Biochemist: The target is PurS, a subunit of bacterial phosphoribosylformylglycinamidine synthase: MFEVKITINLKPTVNNPEGLTIKSSLESLGFSNLNSVRVGKNIIVKIDSDDKNEVILQVEEMCSKLLANPIIEQYEFDINQI

The starting binder is a nanobody, numbered sequentially along its chain: QVQLVESGGGLVQPGGSLRLSCAASGFTVEDAVMNWYRQVPGQGLEWVTSIALQGQKIYADSVKGRFTVSRDNPKSTVSLQMNSLKPEDTGVYYCMAYLIEEGGLIHWGQGTQVTVSS

Where do they meet?

Structural biologist: Every structure and binding outcome here is computed, not measured. The site spans a target helix, K52 to K65, and a strand, E73 to I79. The binder's CDR1 residue V33 and CDR3 residues Y98 and I100 start out against the helix around L57. CDR2 reaches both elements, with the binder's Q56 against the target's Y75 and F77, and its I58 against I56 and F77.

Biochemist: What is the expected outcome of I106K, in the binder's CDR3?

Structural biologist: Binding is likely improved, and this mutant becomes the parent sequence. Neither isoleucine nor lysine touches the target steadily, and the binder's V33 loses contact with the target's N53, so contacts don't explain the gain. A positive charge may suit this acidic helix.

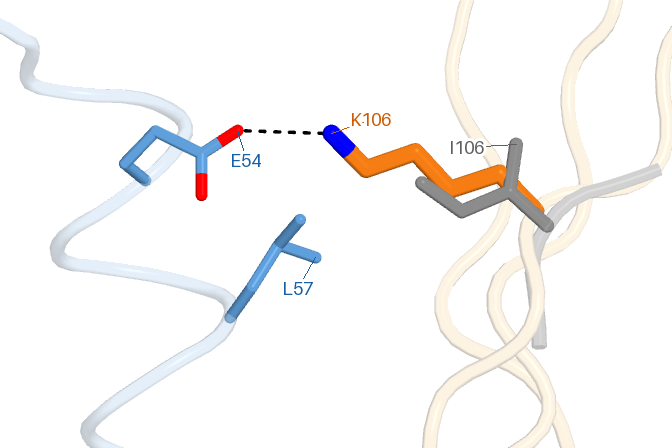
I106K near target E54 and L57, with the old binder overlaid on the new pose, the old side chain gray, the new orange and target residues blue. Each close-up shows one of several predicted models, with close polar atoms joined by dashes; the text goes by what most predictions agree on, which may be fewer bonds.

Biochemist: How would you characterise K106S?

Structural biologist: Predicted binding is impaired, so lysine stays. Serine also makes no lasting contact, although the binder's Y98 gains a hydrogen bond to the target's D51. Since lysine beats both a greasy and a small polar residue, I infer that its charge helps.

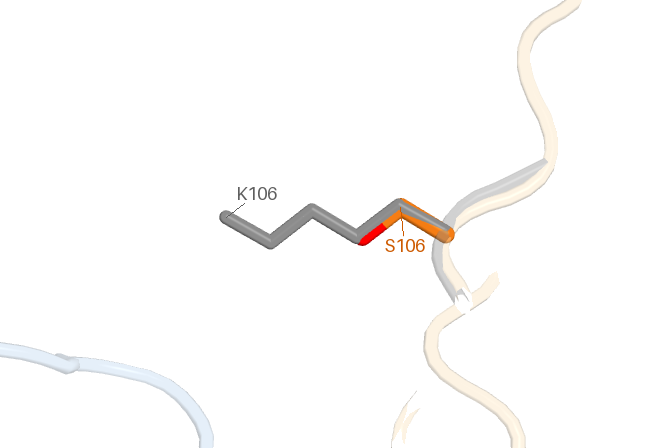
K106S, with the old binder overlaid on the new pose and no target residue close enough to draw.

Biochemist: What would you anticipate from I58Q, in CDR2?

Structural biologist: A decline in predicted binding. Isoleucine rests against the target's I56 and F77, while glutamine keeps only I56. The binder's Q56 gains contact with the target's E76, but its L53 loses a backbone hydrogen bond to E60. A polar amide probably suits this hydrophobic patch poorly.

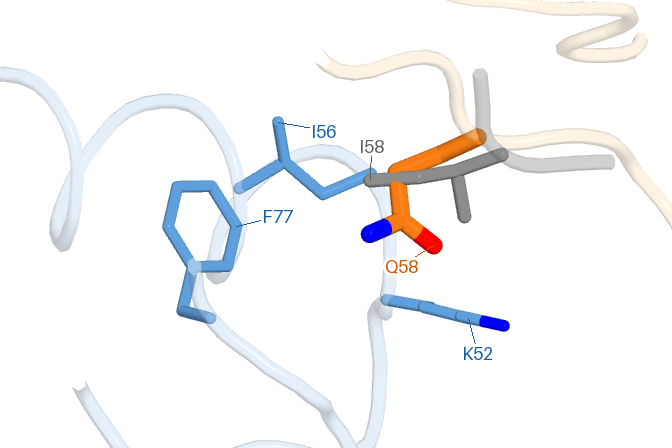
I58Q with target K52, I56 and F77.

Biochemist: How does I100V, in CDR3, compare with the parent sequence?

Structural biologist: It probably matches it, and isoleucine is retained. In the current parent sequence, I100 has no stable contact. The smaller valine touches the target's L57, with no evident benefit.

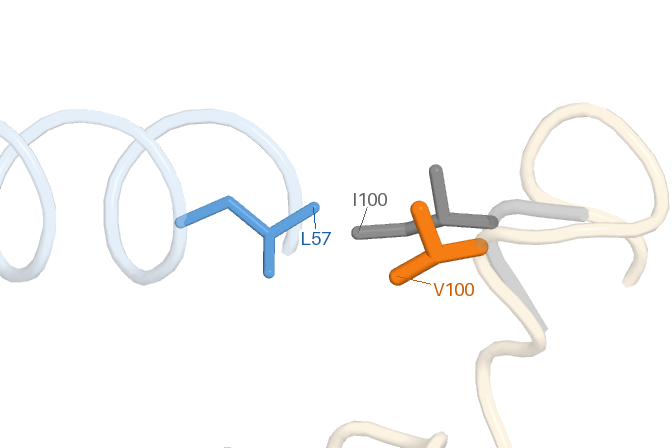
I100V with target L57, the old binder overlaid on the new pose.

Biochemist: Does binding survive I58M intact?

Structural biologist: No, it is predicted to weaken. Methionine keeps isoleucine's contacts with the target's I56 and F77 and also reaches I79. Touching more of the target isn't enough, perhaps because a flexible chain costs more to hold in place.

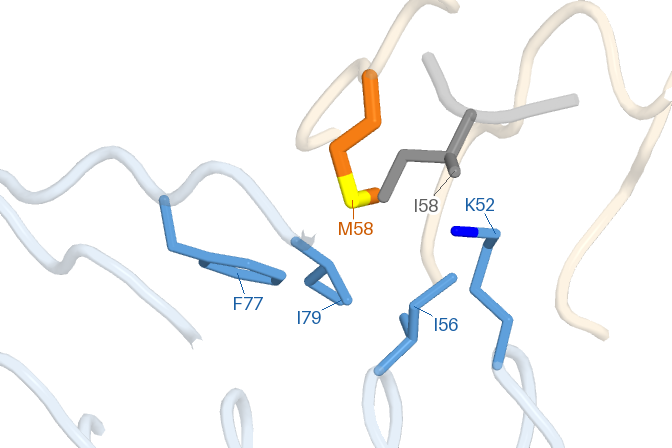
I58M with target K52, I56, F77 and I79.

Biochemist: What is expected of I58F?

Structural biologist: Likely improved binding, and the substitution joins the parent sequence. Phenylalanine meets the same target residues as isoleucine, I56 and F77. My inference is that a broad, rigid ring covers them better than isoleucine, methionine or glutamine does.

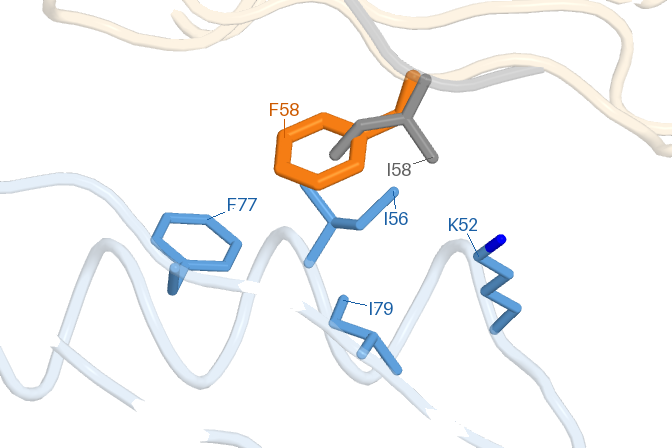
I58F with target K52, I56, F77 and I79.

Biochemist: Characterise A52L, also in CDR2.

Structural biologist: Modelled binding improves, so the parent sequence now carries L52 alongside F58 and K106. Alanine touches only the target's E60, whereas leucine also reaches I56 and F77, plausibly filling space between helix and strand. The binder's Q54 gains a hydrogen bond to the target's E73 backbone, and its I100 meets K65. Meanwhile, its W47 and Y98 lose their packing against K52 and E61, respectively.

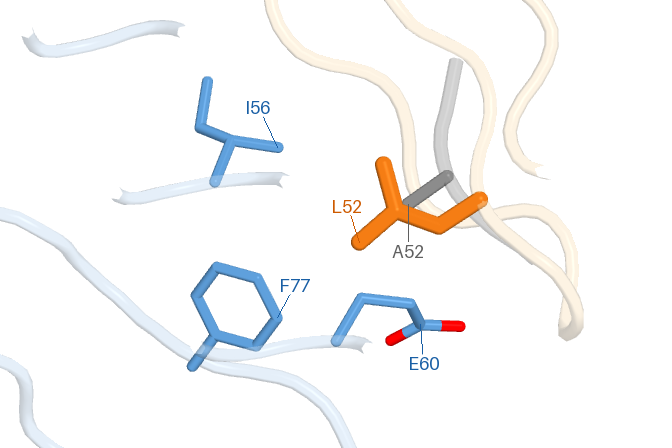
A52L with target I56, E60 and F77.

Biochemist: What would you anticipate from Y98I, in CDR3?

Structural biologist: A steep predicted decline. Tyrosine lies against the target's L57 and hydrogen-bonds to E61, while isoleucine keeps only L57. The binder's V33 and I100 also lose the target's E60, and K106 loses a salt bridge that it makes with E54 in the current parent sequence. New contacts from the binder's W47 to N53 and its Q54 to Q74 apparently don't compensate.

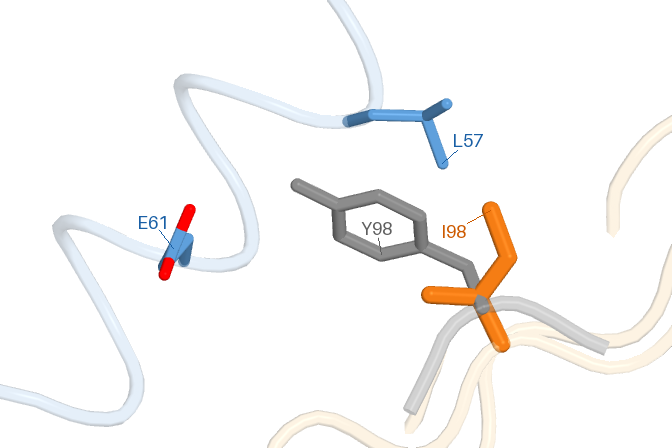
Y98I with target L57 and E61.

Biochemist: How does Y98R compare with the parent sequence?

Structural biologist: It probably underperforms it by a wide margin. Arginine keeps the target's L57 and forms a salt bridge with E54, but the E61 hydrogen bond goes, as does the binder's I100 contact with E60. Complementary charge seems no replacement for tyrosine's shape and hydroxyl.

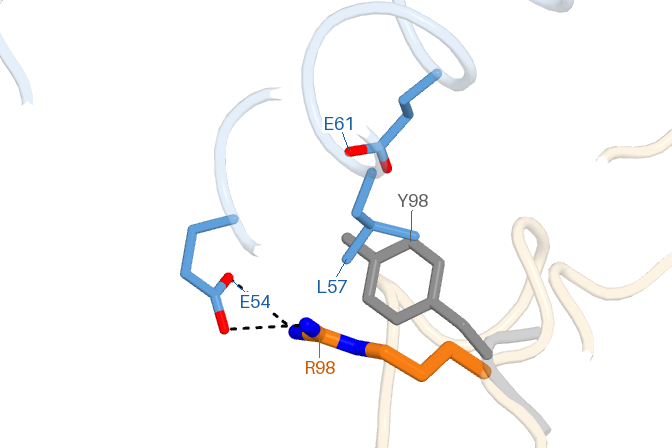
Y98R with target E54, L57 and E61.

Biochemist: Does binding survive Q56W, in CDR2, intact?

Structural biologist: No, the prediction is much weaker binding. Glutamine lies against the target's E76 and hydrogen-bonds to the F77 backbone. Tryptophan keeps E76 but bonds to the Y75 backbone instead, while the binder's Q54 picks up Q74. The bond to F77 may matter specifically, or the ring may fit poorly along the strand.

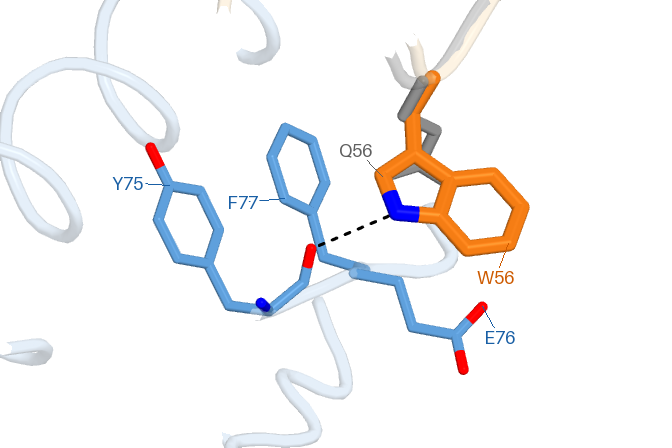
Q56W with target Y75, E76 and F77.

Biochemist: What is the expected outcome of Q56M?

Structural biologist: Binding is likely impaired. Methionine has roughly glutamine's reach and touches the target's E76 and F77, but it has no amide to bond to the backbone. That suggests packing alone falls short here.

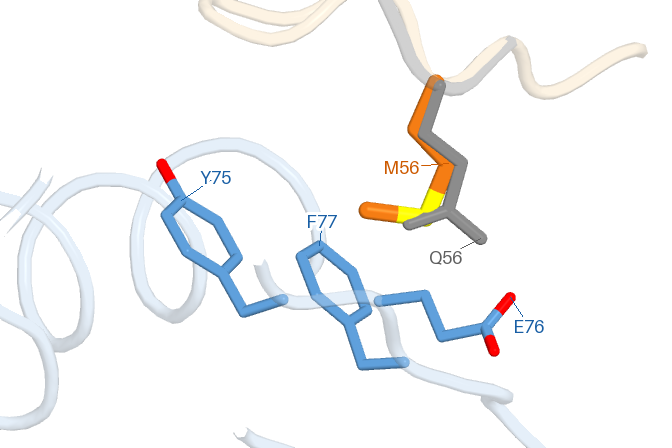
Q56M with target Y75, E76 and F77.

Biochemist: How would you characterise Y98D?

Structural biologist: Predicted binding is severely impaired. This mutant yields no reliable placement on the target, so I can't describe its contacts. Aspartate removes the ring that meets the target's L57 and would bring negative charge near E61, a plausible cause.

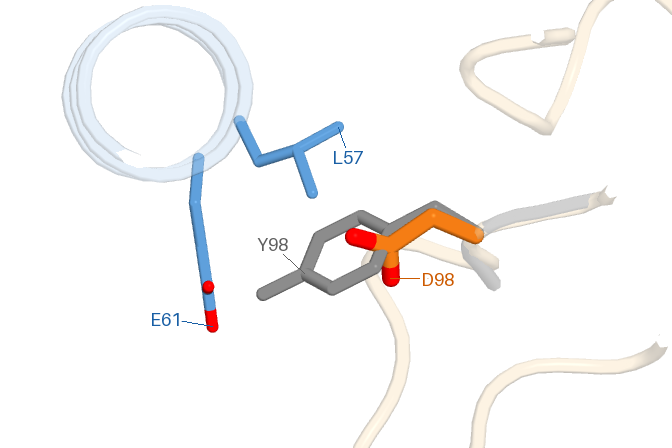
Y98D laid onto the earlier design's pose, with target L57 and E61.

Biochemist: What would you anticipate from Q56V?

Structural biologist: A large decline in predicted binding. Valine only grazes the target's Y75, giving up both the E76 contact and the F77 backbone bond. It seems to lack glutamine's reach as well as its polarity, which could explain why it fares worse than methionine.

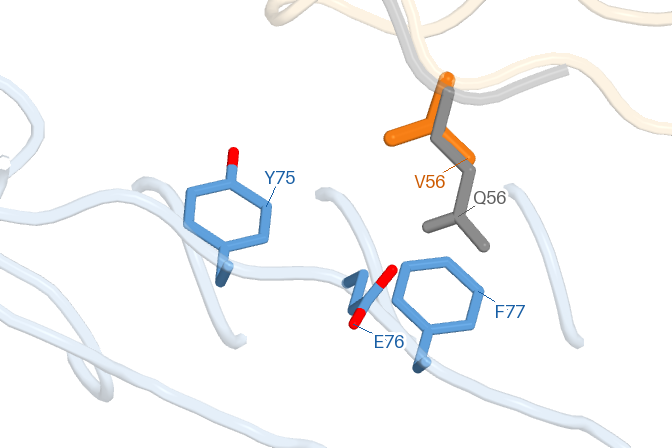
Q56V with target Y75, E76 and F77.

Biochemist: How does Y98E measure up to the parent sequence?

Structural biologist: It probably falls far below it. Glutamate still touches the target's L57 but makes no hydrogen bond to E61. The binder's I100 loses the target's E60, and K106 loses its salt bridge with E54. Repulsion from the acidic helix may compound the loss of tyrosine.

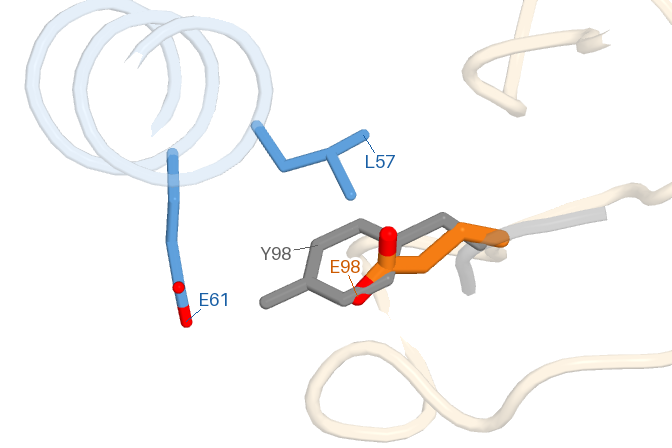
Y98E with target L57 and E61.

Biochemist: Does binding survive Y98L intact?

Structural biologist: No, modelled binding weakens, though less than with the other substitutions here. Leucine keeps the target's L57 but cannot bond to E61, and the binder's I100 again loses E60. It may mimic the ring's packing better than isoleucine does, while still lacking the hydroxyl.

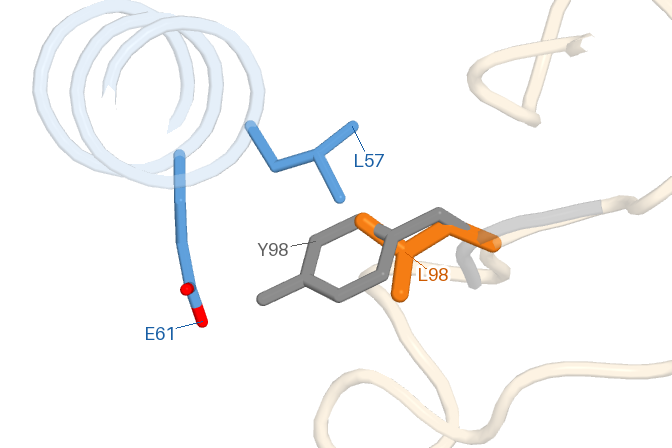
Y98L with target L57 and E61.

Biochemist: What is expected of V33I, in CDR1?

Structural biologist: Binding is likely comparable, and valine stays. Both side chains rest against the target's L57 and E60, so the extra carbon appears tolerated without adding anything.

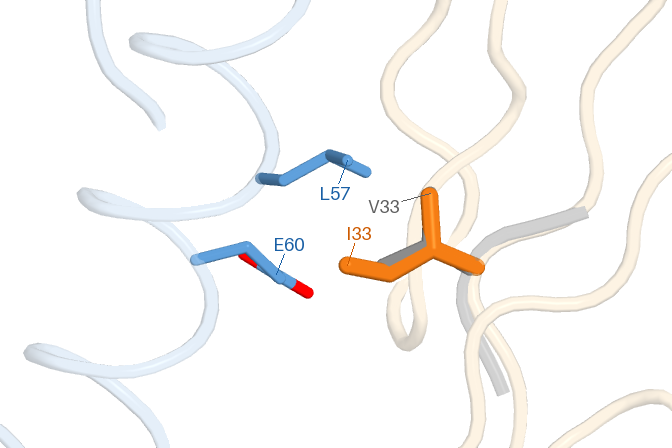
V33I with target L57 and E60.

Biochemist: Which design is best overall?

Structural biologist: The one carrying A52L+I58F+I106K. Its modelled interface is confident, and it is predicted to bind far better than the starting nanobody.

Its sequence is: QVQLVESGGGLVQPGGSLRLSCAASGFTVEDAVMNWYRQVPGQGLEWVTSILLQGQKFYADSVKGRFTVSRDNPKSTVSLQMNSLKPEDTGVYYCMAYLIEEGGLKHWGQGTQVTVSS

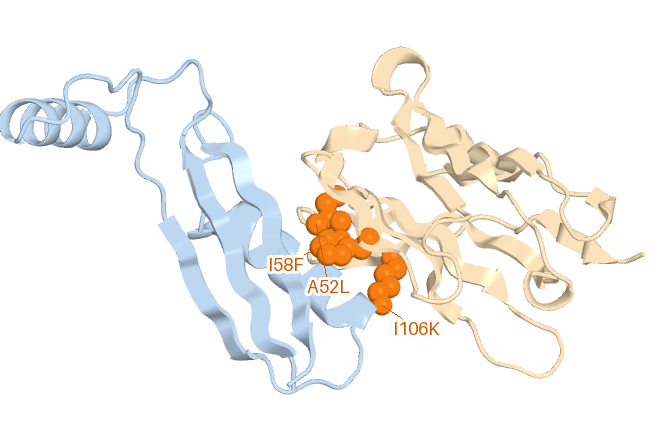
The whole final complex, with the target pale blue, the binder pale orange and side chains that differ from the start as orange spheres.

Biochemist: So what does this target want from a binder?

Structural biologist: The predictions favor substantial hydrophobic side chains over the target's I56 and F77: leucine at binder position 52 and phenylalanine at 58. They also favor particular polar contacts around that patch. Glutamine at binder position 56 bonds to the strand's backbone, and tyrosine at 98 both covers the target's L57 and bonds to E61, although no mutant separates the ring's contribution from the hydroxyl's. Lysine is preferred at binder position 106, where it pairs with the target's E54 in the final model. Positions 33 and 100 accepted either valine or isoleucine when tested.

The predictions argue against glutamine or methionine at binder position 58, hydrophobic replacements at 56, and charged or aliphatic residues at 98. An added contact or salt bridge is no guarantee of better predicted binding, especially when it costs an existing hydrogen bond.